# Fitting a nanobody to a mixed acidic and hydrophobic surface on YML108W

This site on YML108W, an uncharacterized protein from Saccharomyces cerevisiae, puts carboxylates right beside aliphatic and aromatic side chains. A binder has to cover the greasy surface while compensating any polar groups it takes out of water. All structures and binding changes here are computed from predicted interfaces, not measured.

Target sequence: SKSNTYRMLVLLEDDTKINKEDEKFLKGKPGKMHEFVDELILPFNVDELDELNTWFDKFDAEICIPNEGHIKYEISSDGLIVLMLDKEIEEVVEKVKKFVEENN

Starting nanobody: QLQLQESGPGLVKPSETLSLTCTVSGGSISLDGGRWSWIRQPPGKGLEWIGHIRYLGLAIYNPSLKNRVTISVDTSKNQFSLKLSSVTAADTAVYYCARQGYGGDEYDSRGQGTLVTVSS

The predicted pose of the binder on its target:
């Protein structure tokens, strides 16, 4: 959009399980990897402060705080938010998608 | 009961950066959530919202100050901070840190305020 609509990239931790047969090929500690799951269009632009605040008040309360320690987001650029979820809360991916759909 | 306390230099030279820290006690930025805000009151004027930050790092600023303001949060220290660059005498004010709860328009906790004077 010309008004720079906010977007959210949803990433999920991708921990490949290491079995005993694979241990000999590991030289260092595995890095924490995330796979891209989806890109969600948020219902406000970068300059719509009231809409952003209302939306994030609900998102923080309903999604983020109940999953504290397993979820974080970073602002990558103006209007782009990267949401990172731990493997332990994989089911929350669908809750995020539903939340965005219901609060559009 | 949440308590918020501003700290930082009370005197800043023109063109330099004003830097304040708010220390939160009696609660937790990451568990209580909310919008962690900076506001100011210049002498003889009303309150002006500077901006706020959410516990995971999303900061929103007053458009009139956006180019000069950075707000940051360190949940491990239970603190959030304000940097206002390129200050002038117009930035002389009492600065407050405050919290807005989710869904509310009012501040439910606020510090006592700290006067910052911009003067050569």
């Amino acid at each position: 959009s010309k008004s720079n609509t906010y977007r959210m990239l949803v990433l999920l931790e991708d921990d490949t399980k290491i079995n005993k047969e694979d241990e000999k090929f590991l030289k260092g500690k595995p890095g924490k990897m995330h796979e891209f799951v989806d890109e969600l269009i948020l219902p406000f632009n970068v300059d719509e402060l009231d809409e952003l605040n209302t939306w994030f008040d609900k998102f923080d309360a309903e999604i983020c705080i109940p999953n504290e320690g397993h979820i974080k987001y970073e602002i990558s650029s103006d209007g782009l938010i990267v949401l990172m979820l731990d493997k332990e809360i994989e089911e929350v991916v669908e809750k995020v998608k539903k939340f965005v759909e219901e609060n559009n | 009961q949440l308590q918020l306390q501003e700290s930082g230099p009370g005197l800043v030279k023109p063109s330099e950066t004003l830097s304040l820290t708010c220390t939160v006690s009696g609660g937790s930025i990451s568990l209580d959530g909310g919008r962690w805000s900076w506001i100011r009151q210049p002498p003889g004027k009303g309150l002006e919202w500077i901006g706020h930050i959410r516990y995971l790092g999303l900061a929103i600023y007053n458009p009139s100050l956006k180019n000069r303001v950075t707000i940051s949060v360190d949940t491990s220290k239970n603190q959030f901070s304000l940097k206002l660059s390129s200050v002038t005498a117009a930035d002389t004010a009492v600065y407050y840190c405050a919290r807005q709860g989710y869904g509310g328009d009012e501040y439910d906790s606020r510090g006592q305020g700290t006067l910052v004077t911009v003067s050569s």

Numbering is sequential along each chain, with no antibody scheme. Each mutant is built on, and compared with, the incumbent, meaning the best design so far.

## 1. S30H

S30H is predicted to be neutral for binding. In CDR1, Ser30 only grazes target Ile65 and Glu68, whereas histidine rests against Glu68. Binder Leu56 also reaches target Ile71, and binder Lys66 forms a salt bridge with target Asp78. The added contacts bring no clear benefit, so the starting design stays.

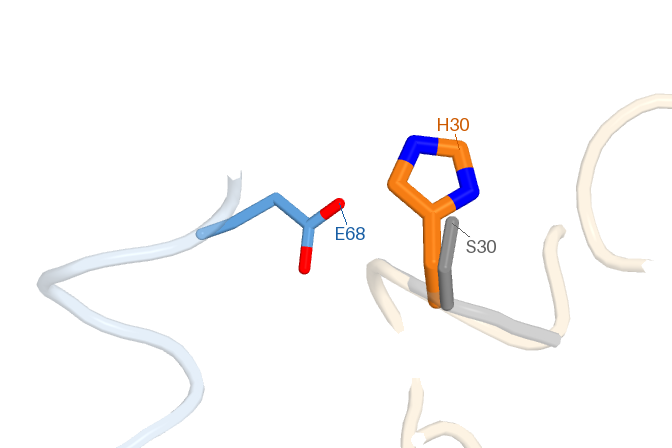
S30H beside target Glu68, with the old side chain gray, the new one orange and the target blue. In every panel, a dashed line is a polar contact in that particular model; the text follows the consensus of the predictions, so the two can differ.

## 2. L56M

Predicted binding with L56M worsens sharply. Leu56 in CDR2 lies against target Cys64, Lys72 and Tyr73, but with methionine the nanobody cannot be placed reliably. An unbranched, flexible chain may fit poorly here, though there are no trustworthy contacts to confirm that.

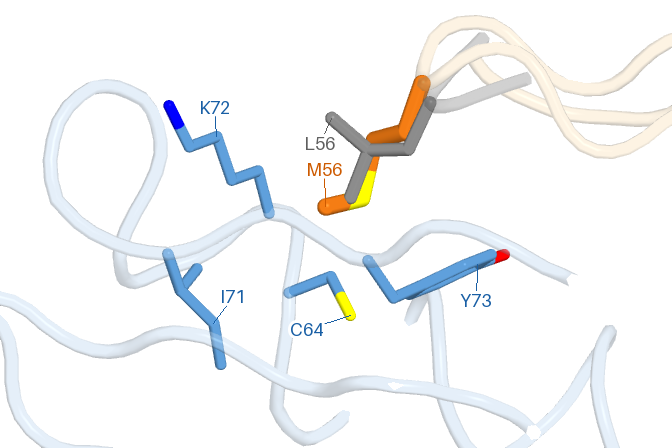
L56M with target Cys64, Ile71, Lys72 and Tyr73.

## 3. S30P

Here's the takeaway for S30P: modelled binding holds steady. Proline turns serine's glancing contact with target Glu68 into packing. CDR1 apparently accepts the backbone restriction in this background, but the substitution is not kept.

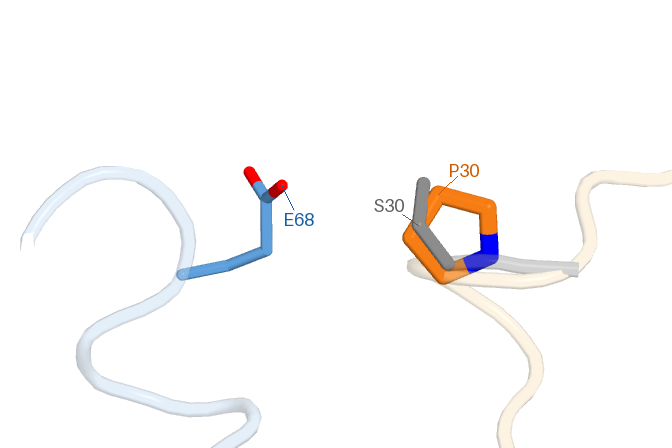
S30P next to target Glu68.

## 4. L56S

The L56S variant is expected to bind about as strongly as the incumbent. Serine gives up target Cys64 and Lys72 but stays against Tyr73 and hydrogen-bonds to it. Elsewhere, binder His52, Arg54 and Tyr55 lose hydrogen bonds to target Asn53, the Phe56 backbone and the Cys64 backbone, respectively. The new polar contact may offset these losses. Leucine stays.

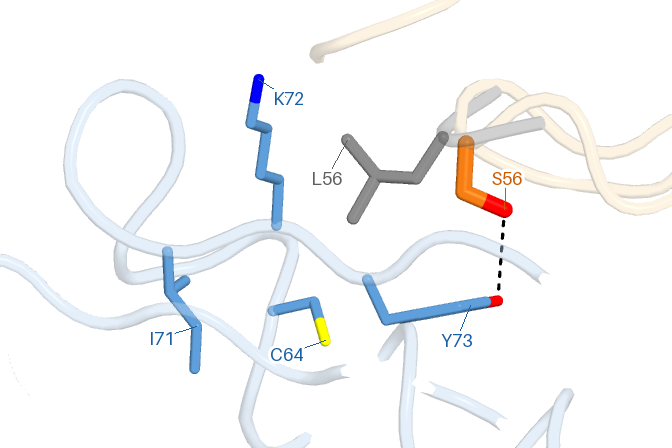
L56S among target Cys64, Ile71, Lys72 and Tyr73.

## 5. D32R

As a result of D32R, predicted affinity decreases steeply. Asp32 in CDR1 has no persistent contact with the target, and the mutant yields no dependable complex, so contacts do not explain the drop. Adding positive charge against an acidic target is no guarantee of improvement.

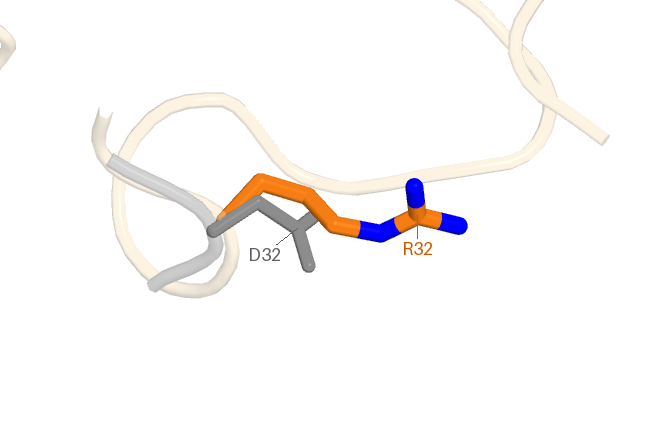
D32R, with no target residue near enough to draw.

## 6. L58M

Per the model, L58M probably enhances recognition of the target slightly. This CDR2 side chain sits against target Phe56, Tyr73 and Ile75 both before and after. Since the partners are unchanged, methionine's longer reach may simply fill the hydrophobic patch a little better. L58M becomes the incumbent.

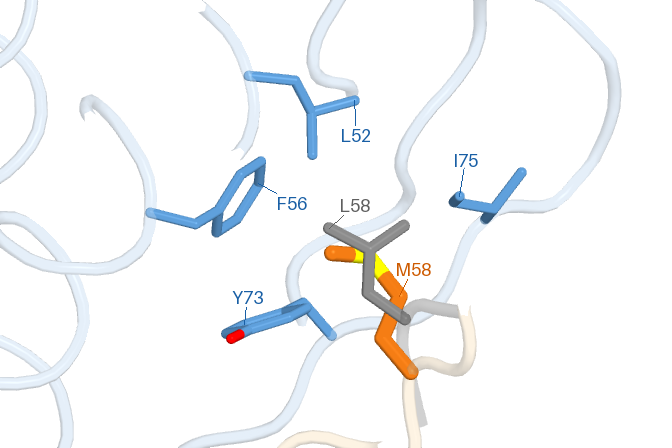
L58M with target Leu52, Phe56, Tyr73 and Ile75.

## 7. S30P with Met58 present

S30P is now computed to be strongly unfavorable for binding. Serine merely brushes target Ile65 and Glu68, yet replacing it leaves the binding mode uncertain. The contacts do not say why this differs from mutant 3, but tolerance in one background need not transfer to another.

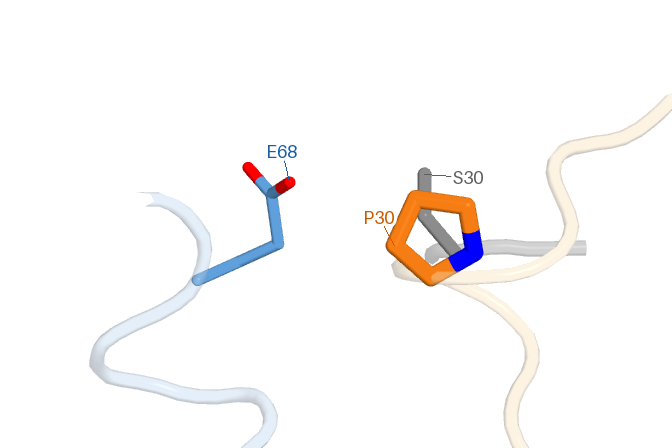
S30P shown with target Glu68.

## 8. Y102R

Modelled binding with Y102R worsens. Tyr102 in CDR3 lies across target Asp57, Asp60, Ala61 and Ile65 and hydrogen-bonds to Asp60. Arginine instead contacts target Lys58 and forms a salt bridge with Glu62, while binder Ser30 gains a hydrogen bond to target Glu68. The ion pair may not repay the cost of holding a long cation beside a lysine.

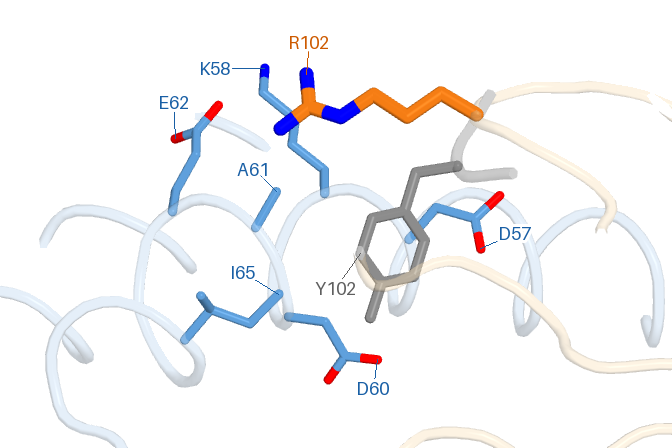
Y102R with target Asp57, Lys58, Asp60, Ala61, Glu62 and Ile65.

## 9. Y102N

The takeaway for Y102N is that predicted binding holds steady. Asparagine loses tyrosine's packing and hydrogen bond, only skimming target Asp57 and Ala61, while binder Tyr55 gains a hydrogen bond to target Glu68. The ring thus seems replaceable, which suggests that arginine's penalty involves more than its removal. The incumbent keeps tyrosine.

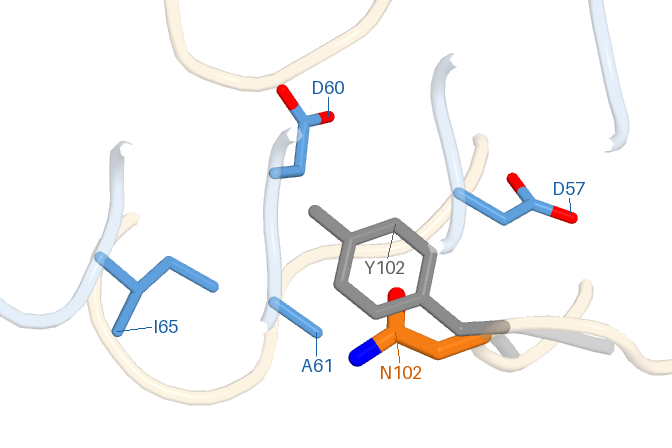
Y102N with target Asp57, Asp60, Ala61 and Ile65.

## 10. H52T

The H52T variant is predicted to bind far less strongly than the incumbent. His52 in CDR2 makes only light contact with target Asn53 at this stage, yet threonine leaves no credible docking arrangement. Histidine might support the shape of CDR2, since its target contact alone does not account for the loss.

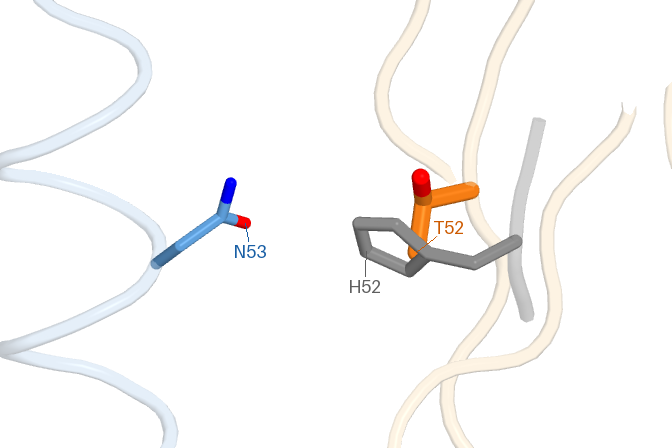
H52T near target Asn53.

## 11. I60G

With I60G, computed affinity falls a long way. Ile60 in CDR2 rests on target Leu49, and the glycine mutant cannot be positioned with confidence. Glycine removes hydrophobic bulk and loosens the backbone, and either could be responsible.

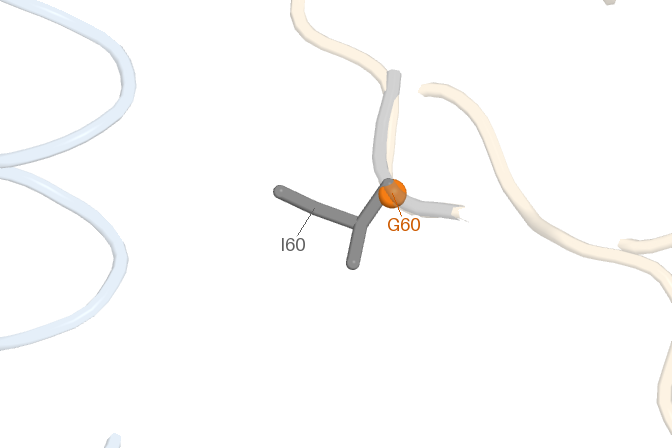
I60G, with the old binder laid onto the new pose and no target residue close enough to draw.

## 12. Y55V

Per the model, Y55V probably impairs recognition severely. Tyr55 in CDR2 leans on target Cys64 and Ile65 and hydrogen-bonds to their backbone. The valine complex is too uncertain to inspect, but a short side chain without a hydroxyl is unlikely to reproduce that combination.

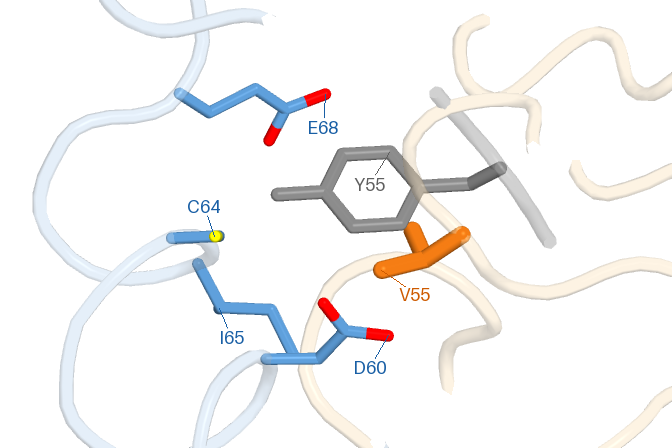
Y55V with target Asp60, Cys64, Ile65 and Glu68.

## 13. S30Y

S30Y is predicted to be unfavorable for binding. Unlike serine, tyrosine settles against target Glu68 and hydrogen-bonds to the Gly69 backbone. However, binder Tyr55 loses its packing and hydrogen bond with target Cys64, and binder Tyr102 comes off target Ile65. The large ring seems to gain peripheral contacts at the expense of more central ones.

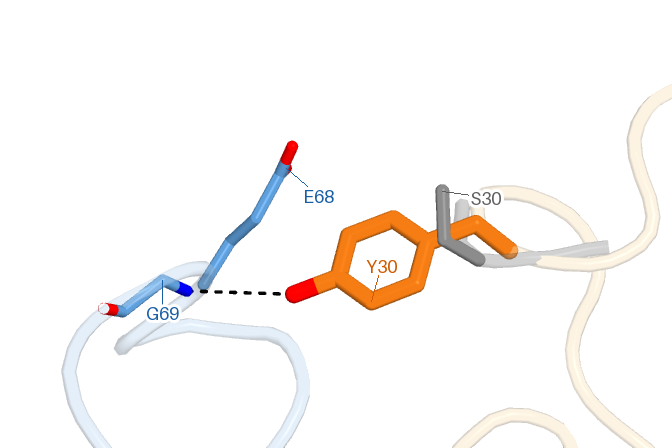
S30Y beside target Glu68 and Gly69.

## 14. I60L

Expected binding with I60L holds. Leucine trades isoleucine's packing against target Leu49 for faint contact with Leu49, Leu52 and Asn53. Binder Ser30 and Arg54 gain hydrogen bonds to target Glu68 and Asn53, respectively. Taken with the glycine result, this suggests that having an aliphatic side chain matters more than its exact branching. Isoleucine stays.

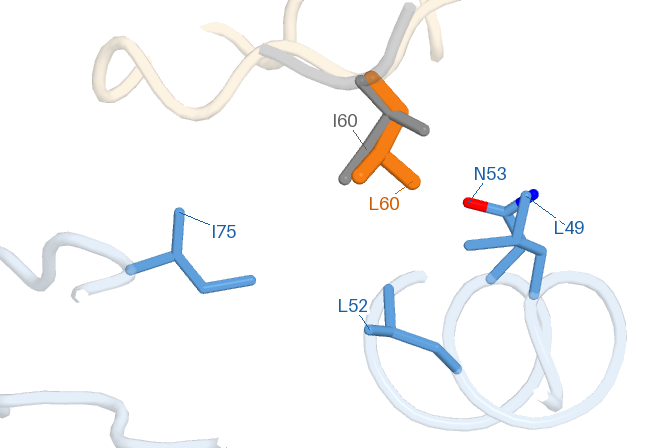
I60L with target Leu49, Leu52, Asn53 and Ile75.

## 15. M58F

Here's the takeaway for M58F: predicted binding improves. Phenylalanine keeps methionine's contacts with target Phe56, Tyr73 and Ile75 and adds Leu52, while binder Arg54 gains a hydrogen bond to target Asn53. A broad, rigid ring plausibly fills this patch between helix and strand better than leucine or methionine. This mutant becomes the incumbent.

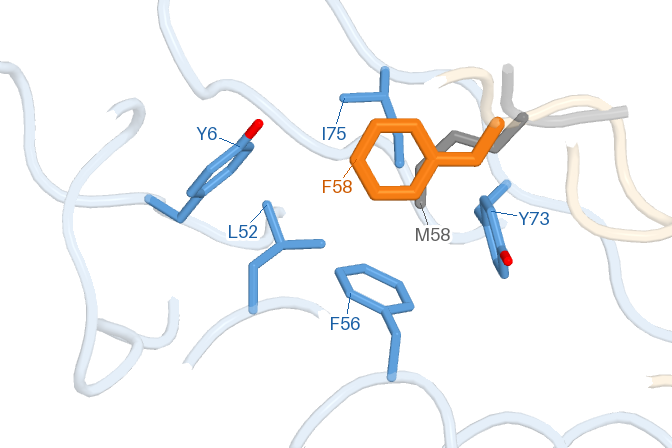
M58F with target Tyr6, Leu52, Phe56, Tyr73 and Ile75.

## 16. R54K

The R54K variant is predicted to bind far more strongly than the incumbent. Arg54 in CDR2 forms salt bridges with target Asp57 and Asp60. Lysine keeps the Asp57 bridge, the hydrogen bonds to the side chain and backbone of target Asn53, and the packing against Phe56. It gives up the Asp60 bridge and the Phe56 backbone bond, and packs against Asn53 in place of Asp57.

The neighbours adjust too. Binder Phe58 gains target Leu49 and Asn53, and binder Tyr55 gains target Asp60, while binder Arg35 and Ile60 lose packing with target Asn53 and Leu52, respectively. A compact ammonium group may let the aromatic residues seat more closely than the broad guanidinium does. R54K is kept.

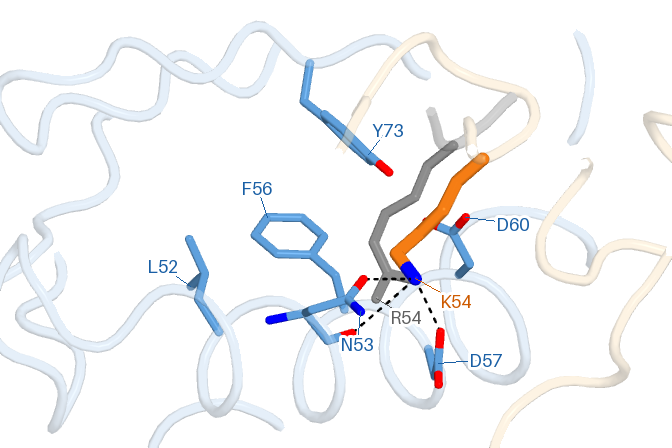
R54K with target Leu52, Asn53, Phe56, Asp57, Asp60 and Tyr73.

## What this target wants from a binder

The best design carries R54K/L58F relative to the start and is predicted to bind far better, with a confidently modelled interface.

Final sequence: QLQLQESGPGLVKPSETLSLTCTVSGGSISLDGGRWSWIRQPPGKGLEWIGHIKYLGFAIYNPSLKNRVTISVDTSKNQFSLKLSSVTAADTAVYYCARQGYGGDEYDSRGQGTLVTVSS

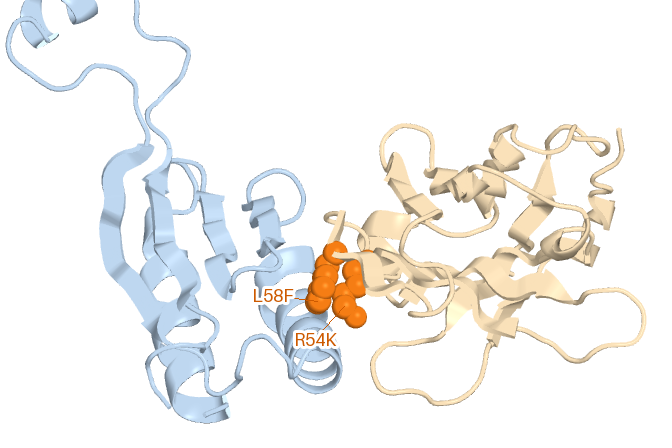
The final complex, with the target pale blue, the binder pale orange and the side chains that differ from the start as orange spheres.

The predictions favor an interface centred on CDR2. Binder position 58 does best with phenylalanine on the hydrophobic patch around target Phe56 and Tyr73. Position 54 prefers lysine to arginine beside target Asn53 and Asp57. Binder Tyr55 supplies both packing and backbone hydrogen bonds, His52 appears worth preserving, and position 60 accepts isoleucine or leucine.

Around that core, binder Arg35 and the Gly103 backbone engage target Asp57, though neither is tested by substitution. Binder position 102 tolerates tyrosine or asparagine, and position 56 leucine or serine.

In the binder, the predictions argue against arginine at 32 or 102, threonine at 52, valine at 55, methionine at 56 and glycine at 60. At position 30 they disfavor tyrosine, and proline in the Met58 background. Overall, they appear to reward a close fit in CDR2 more than extra charge or added contacts at the rim.